Q: The target is DNA gyrase inhibitor from Rhodobacterales: MAMFPVHIRETSPRRLAALRHTGSFEEIGATFGQICQILEERSLLSQAGCMIGVYWDNPLLAPPGALHSHAGIDLPEAMEIAPPLEELRLSGGRHAVLQYTGPYSGLARAYRYFFSQWLPEAREIQAEGPLIEIYRNAAMETPSDQLVTEICVPLL

The starting minibinder is: SRRKLLWAISMMSEEFHPHLPEENPEARALYEEAKEIARNGSSPEAEERLREILKRLVQLAEEAQ

Folding the sequences together gives this model.
Amino acid sequence: MAMFPVHIRETSPRRLAALRHTGSFEEIGATFGQICQILEERSLLSQAGCMIGVYWDNPLLAPPGALHSHAGIDLPEAMEIAPPLEELRLSGGRHAVLQYTGPYSGLARAYRYFFSQWLPEAREIQAEGPLIEIYRNAAMETPSDQLVTEICVPLL
Amino acid sequence: SRRKLLWAISMMSEEFHPHLPEENPEARALYEEAKEIARNGSSPEAEERLREILKRLVQLAEEAQ
């Protein structure tokens, strides 16, 4: 019952321009919008890479109003990150990478599969660190059933 | 730049917030306009309009908080 492909990878470090988001993960899109507007005003948006959600709480275990996250976007080292944007560095390392293809409404199923089935069956142990969502294509340009989101979970 | 603006607007869309408790008719109209621009060719006027759309969507999100 492999509902979603999962691969173990050694991920590379990332440098993000980020804003903190507290509250429902469903509302993080507005925070991504704020980052992108700031970067556009600074003429940096064209230099940015992937949009990345950084989730410090397990969405299956924490109440929605207490969830902590960052909305982030890759930015080259040469580009300045100034307030209100924060620099957030992700160290990389050993991660399980689940490739989810489909509408964002289906991400909850991917998380349930990962924690309830894949992780126990693989006999892997989740390490300290955030859950990372990497958005590989844009909804405005992609049918919802073809959207690709990578869920990265740190492993020991 | 046009592609990045469209991506930023996508993060504000109903596709990314599938369970928002309230819809905003102005935000919905702006998303549909951005989709129409995405289907058409690039121009400096279209790119400027996308900047305006992004700015307005951010303002609407801030007002809803």

A: All structures and outcomes here are computed, and none has been tested by experiment.

Q: What happens when the binder takes the substitutions F16H and H17Q?

A: The pair is predicted to be beneficial and becomes the current lead. In a binder loop, Phe16 lies against the target's Ile28, Gly29, Phe32, Tyr104 and Tyr135. His16 keeps the glycine and tyrosines, while Gln17, like the histidine it replaces, only grazes the target. Hydrogen bonds appear from the binder's Glu15 to the target's Tyr104 backbone and from its Glu62 to the target's Gln34, perhaps outweighing the lost packing.

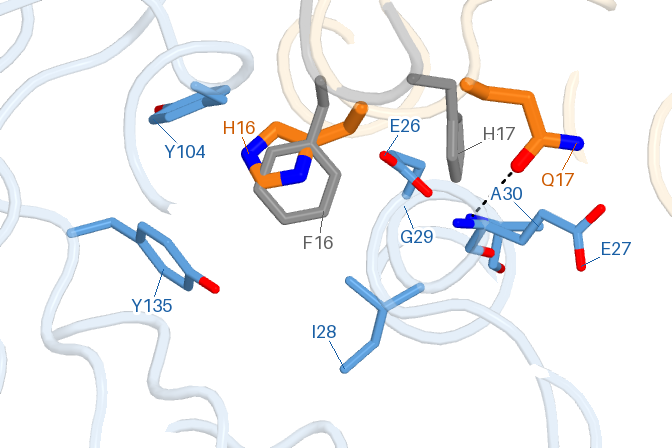
F16H and H17Q near the target's Glu27, Gly29, Tyr104 and Tyr135, with old side chains gray, new ones orange and target residues blue. In every panel, a dashed line is a polar contact in that particular model; a bond that most other predictions lack is treated as absent in the text.

Q: How do M11L and Q65I fare?

A: They are predicted to destabilize the complex and are dropped. On the binder's first helix, Met11 rests against the target's Phe32, Met51 and Tyr135, whereas Leu11 trades Tyr135 for Tyr104. A branched side chain may fit this hydrophobic patch less well than flexible methionine. Neither residue at position 65 makes steady contact.

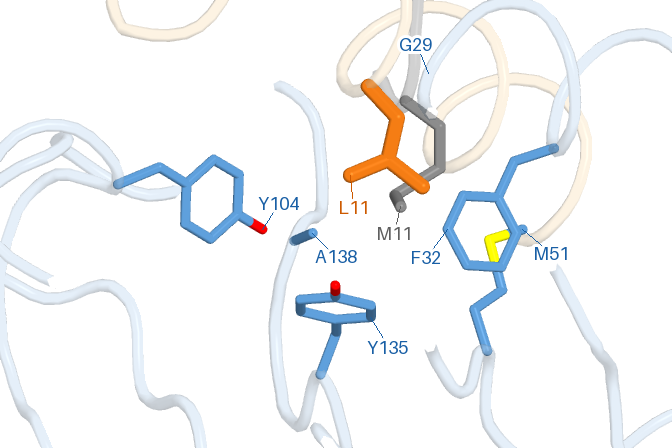
M11L beside the target's Phe32, Met51, Tyr104 and Tyr135.

Q: And E14P with A38H?

A: This trial is predicted to be beneficial, so both carry forward. Ala38, on the binder's third helix, has no lasting contact, but the longer His38 reaches the target's Met140 and Glu141. The binder's Ser10 swaps packing on Met140 for a hydrogen bond to its backbone. Position 14 stays off the target, though proline could help by stiffening the loop.

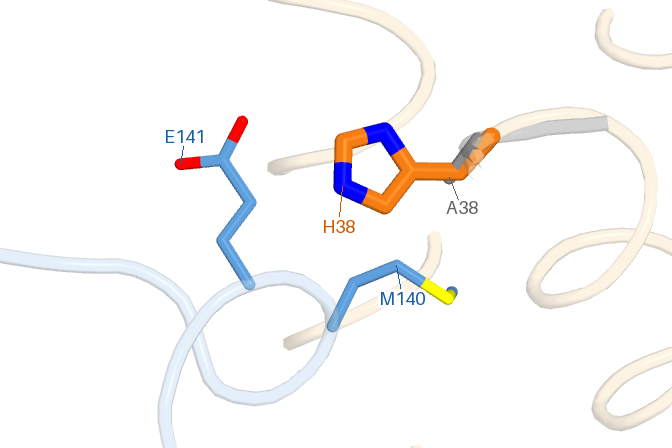
A38H beside the target's Met140 and Glu141.

Q: What comes of P18A, L54M and E62R?

A: The prediction is deleterious, and the current lead stands. Ala18, on the binder's second helix, loses most of proline's contact with the target's Glu26. On the fourth, Met54 meets the target's Cys36 and Gln37 as leucine does, but Arg62 gives up the hydrogen bond to Gln34. The binder's Ser10 also shifts its backbone partner from Met140 to Ala138. No single cause can be isolated.

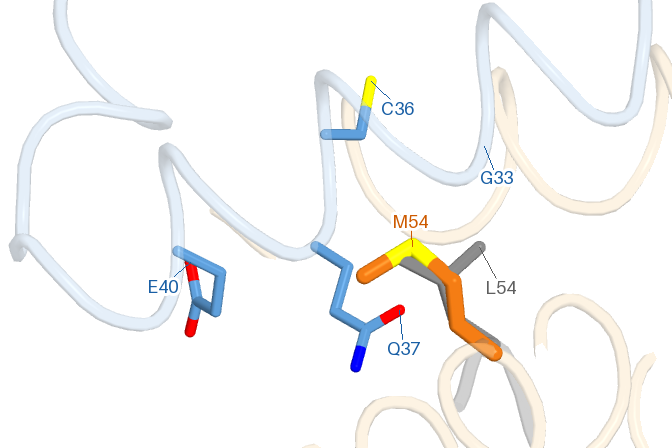
L54M near the target's Gly33, Cys36, Gln37 and Glu40.

Q: What about L5Y and H38S?

A: Together they are predicted to be deleterious, and neither is kept. Tyr5, on the first helix, covers the same target residues as leucine, Glu40 and Leu45. Little Ser38 loses the target's Glu141 and hardly reaches Met140, which suggests that length matters there. The binder's Leu54 also slips off the target's Gln37.

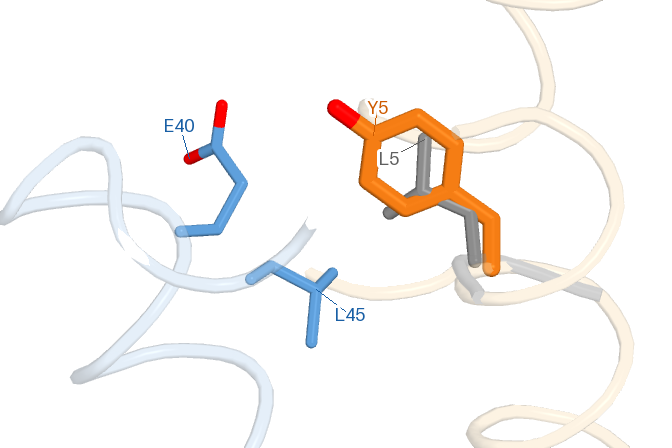
L5Y against the target's Glu40 and Leu45.

Q: Suppose the binder takes S1G and E62D.

A: Destabilization is predicted, leaving the current lead unchanged. Ser1, at the binder's tip, touches the target's Ser46, and glycine, lacking a side chain, nearly loses that contact. Asp62 preserves glutamate's hydrogen bond to the target's Gln34, so the contacts offer only a thin explanation.

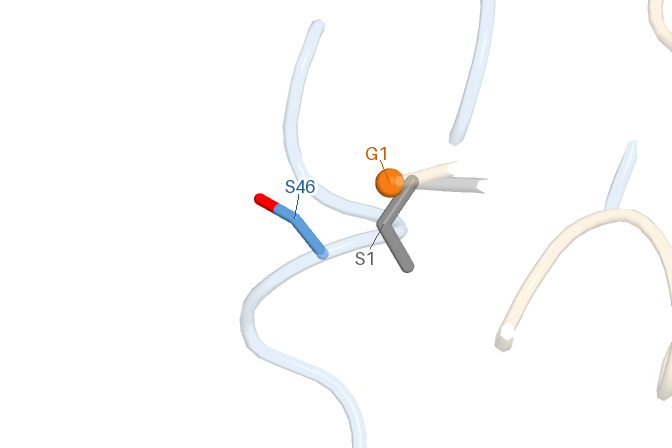
S1G beside the target's Ser46.

Q: How does R51M with Q65R turn out?

A: It is predicted to be deleterious and is set aside. The binder's Arg51, on the fourth helix, forms a salt bridge with the target's Glu40. Methionine spreads over the target's Gln37, Glu40 and Glu41, but has no charge to offer this acidic patch, which plausibly costs more than the packing returns. Arg65 merely brushes the target.

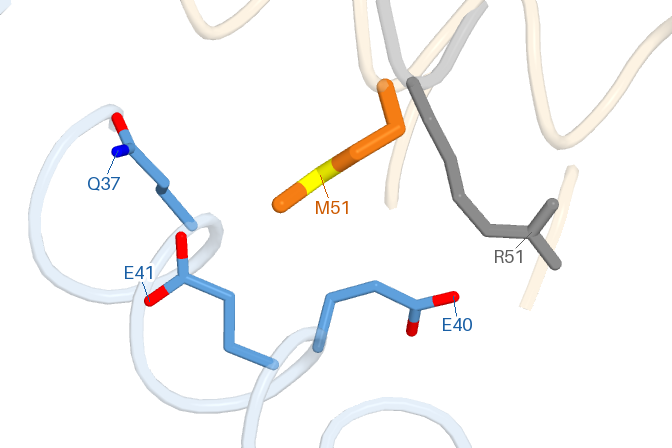
R51M near the target's Gln37, Glu40 and Glu41.

Q: What do P18V and K35M do?

A: These substitutions are predicted to destabilize the complex and are discarded. Val18, like alanine earlier, loosens contact with the target's Glu26, perhaps because proline's ring helps shape the start of the second helix. On the third helix, Met35 leans on the target's Met140 just as lysine does.

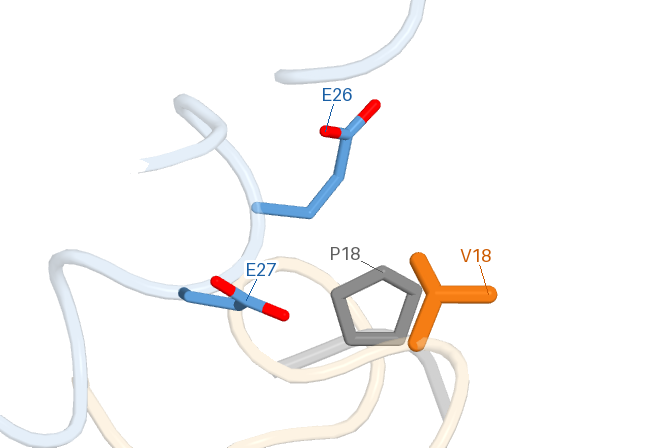
P18V near the target's Glu26 and Glu27.

Q: What is the outcome for W7E and S10D?

A: They are predicted to be strongly beneficial and give the new current lead. Both lie on the first helix. Trp7 spans the target's Met51 and Tyr135 through Ala138, while Glu7 scarcely touches Met51. Asp10, however, packs along the target's Ala138 to Met140 and adds a backbone hydrogen bond at Ala139 to serine's at Met140. The binder's His16 also gains a hydrogen bond to the target's Tyr104.

A carboxylate suits exposed backbone NH groups, and removing the bulky ring may let this loop settle against it, though the two effects cannot be separated.

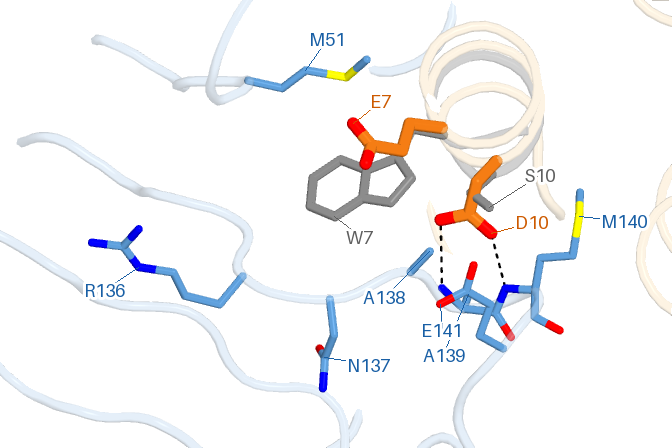
S10D and W7E near the target's Met51 and the stretch from Arg136 to Glu141.

Q: How about E7M, E15F and H16M?

A: The trio is predicted to be strongly deleterious and is not retained. Met7 remains almost out of contact. In the binder's loop, Phe15 keeps glutamate's contacts with the target's Tyr104 and Ala139 but exchanges Leu147 for Ser144. Met16 loses both histidine's hydrogen bond to Tyr104 and its packing on Tyr135. This site seems to prefer polar partners to extra hydrophobic surface.

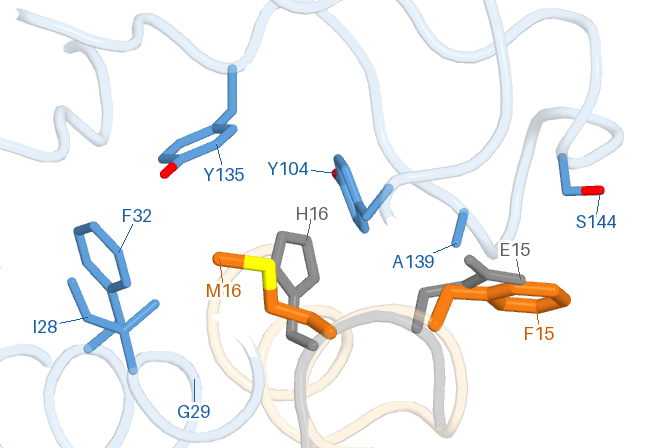
H16M and E15F near the target's Tyr104, Tyr135, Ala139 and Ser144.

Q: What follows from L5V and V58D?

A: Severe destabilization is predicted, so the current lead stays. The binder's Leu5 lies against the target's Glu40 and Leu45, and Val58, on the fourth helix, against Gly33 and Gln34. The variant cannot be placed reliably, so its contacts are unknown. Valine may be too short at position 5, or a charge at 58 may be costly to bury.

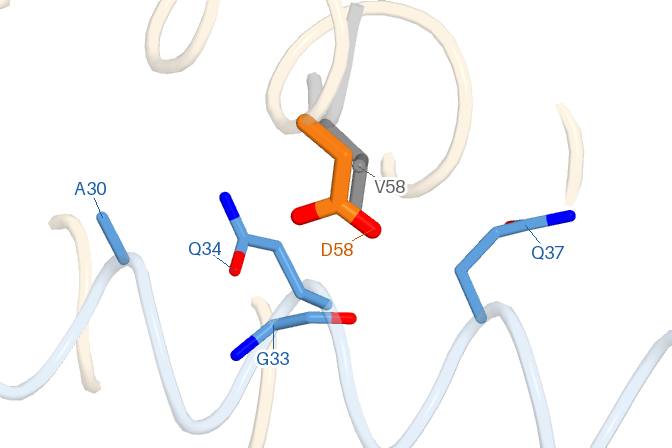
V58D near the target's Ala30, Gly33, Gln34 and Gln37.

Q: And A8G, P21H and V58N?

A: This combination is predicted to stabilize the complex and takes over as the current lead. Asn58 retains valine's packing and adds hydrogen bonds to the target's Gly33 backbone and Gln37. Unlike aspartate, its neutral amide can donate as well as accept, which may suit this spot. Gly8, on the first helix, weakens alanine's contact with the target's Cys36, and position 21 stays clear of the interface. The binder's Gln17 gains a hydrogen bond to the target's Glu27 backbone.

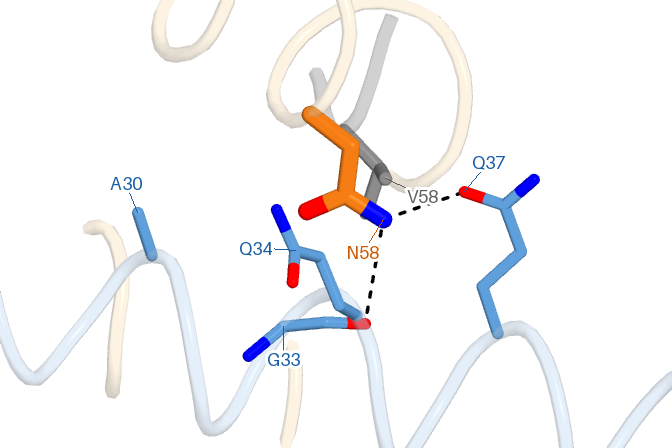
V58N beside the target's Gly33, Gln34 and Gln37.

Q: Where do R3Y, R51N and E62N leave things?

A: With a strongly deleterious prediction, and the same current lead. The binder's Arg3, on the first helix, forms a salt bridge with the target's Glu141, and Arg51 with Glu40. Tyr3 has no stable contact and Asn51 hardly reaches Glu40, so lost charge pairing is the likely cause. Glu62 by now only skims the target's Gln34, so Asn62 has little to lose.

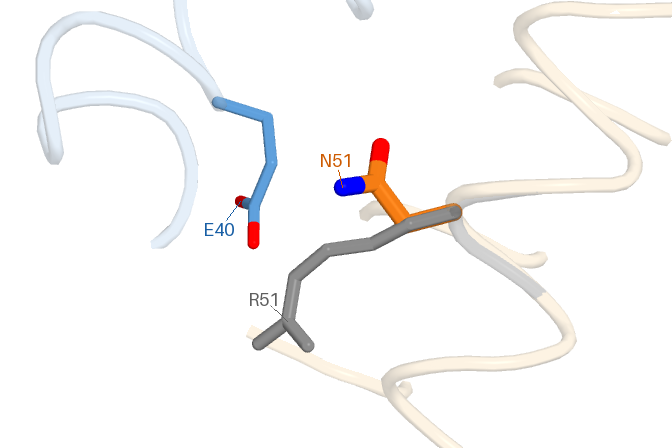
R51N beside the target's Glu40.

Q: What about Q17L with K55L?

A: They are predicted to destabilize the complex sharply and are left behind. The binder's Gln17 hydrogen-bonds to the target's Glu27 backbone and packs against Gly29 and Ala30, while Lys55, on the fourth helix, rests on Gln37. No dependable arrangement emerges for the variant, but leucine's side chain cannot hydrogen-bond and may suit these polar neighbors poorly.

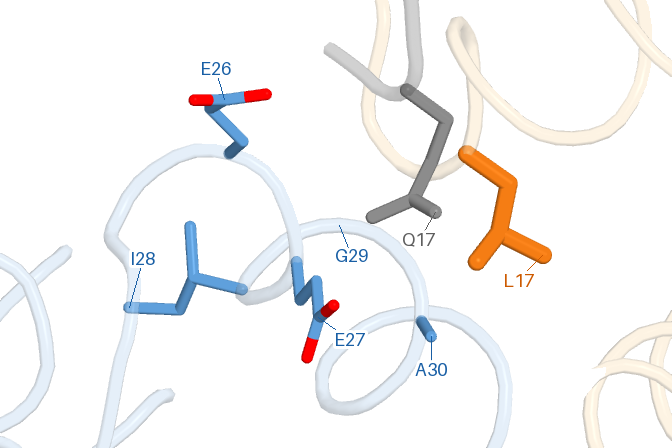
Q17L near the target's Glu27, Gly29 and Ala30, with the variant laid onto the earlier design's pose.

Q: How do A34L, R51H and L54A fare?

A: A strongly deleterious effect is predicted, and none is adopted. The variant's position is uncertain, so any reason is inferred. Shorter, mostly neutral His51 would struggle to replace arginine's salt bridge with the target's Glu40. Ala54 would remove much of leucine's cover over the target's Gly33, Cys36 and Gln37. On the third helix, Leu34 adds bulk where alanine just grazes the target's Met140.

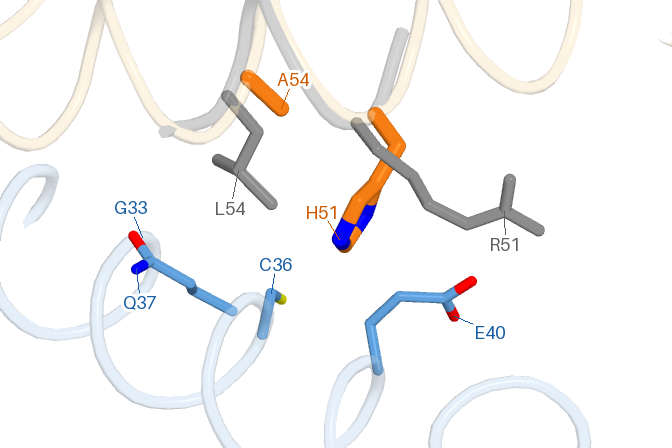
L54A and R51H near the target's Gly33, Cys36, Gln37 and Glu40, with the variant laid onto the earlier design's pose.

Q: What happens with M11L, E15R and Q17K?

A: The set is predicted to be strongly deleterious, and the current lead remains. Again, no trustworthy placement emerges. Leu11 may disturb methionine's fit against the target's Gly29, Phe32, Met51 and Tyr135. Arg15 reverses the charge beside the target's Tyr104, Ala139 and Leu147, and Lys17 replaces the amide that bonds to its Glu27 backbone. Any of these could contribute.

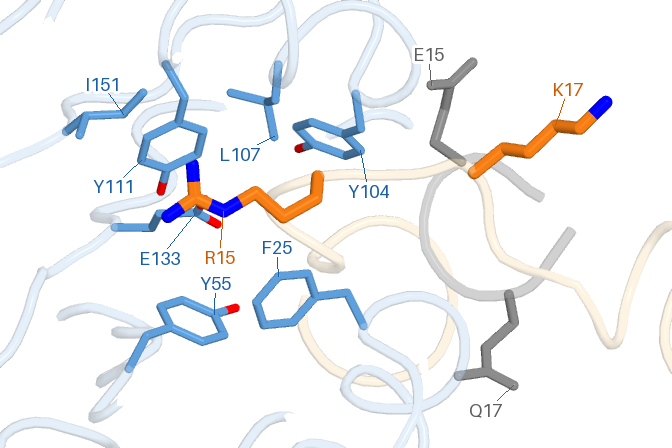
E15R and Q17K with the target's Phe25, Tyr55, Tyr104 and Glu133, the variant laid onto the earlier design's pose.

Q: Which design is best overall?

A: The one carrying W7E, A8G, S10D, E14P, F16H, H17Q, P21H, A38H and V58N. It is predicted to be far better than the start, with a confidently modelled interface.

Its sequence is: SRRKLLEGIDMMSPEHQPHLHEENPEARALYEEAKEIHRNGSSPEAEERLREILKRLNQLAEEAQ

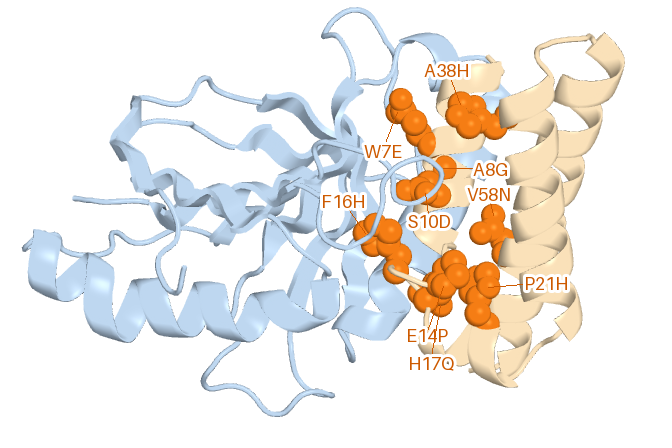
The final complex, with the target pale blue, the binder pale orange and side chains that differ from the start as orange spheres.

Q: What does this target want from a binder?

A: The predictions favor hydrophobic packing surrounded by well-placed polar groups, although substitutions come in groups and individual roles are inferred. The binder's Met11 covers the target's Phe32, Met51 and Tyr135, Leu5 meets Leu45, and Leu54 meets Cys36. Long, positive side chains at binder positions 3 and 51 pair with the target's Glu141 and Glu40.

Hydrogen bonds run from the binder's Asp10 to the target's Ala139 and Met140 backbone, His16 to Tyr104, Gln17 to Glu27, His38 to Glu141, and Asn58 to Gly33 and Gln37. The binder's Lys4 holds the target's Ala48 and Gly49 backbone, and Glu15 sits against its Tyr104. Position 7 needs no large aromatic.

The predictions argue against removing either arginine, shortening positions 5, 38 or 54, placing leucine at 11 or aspartate at 58, replacing Pro18, and making positions 15 to 17 more hydrophobic or positively charged.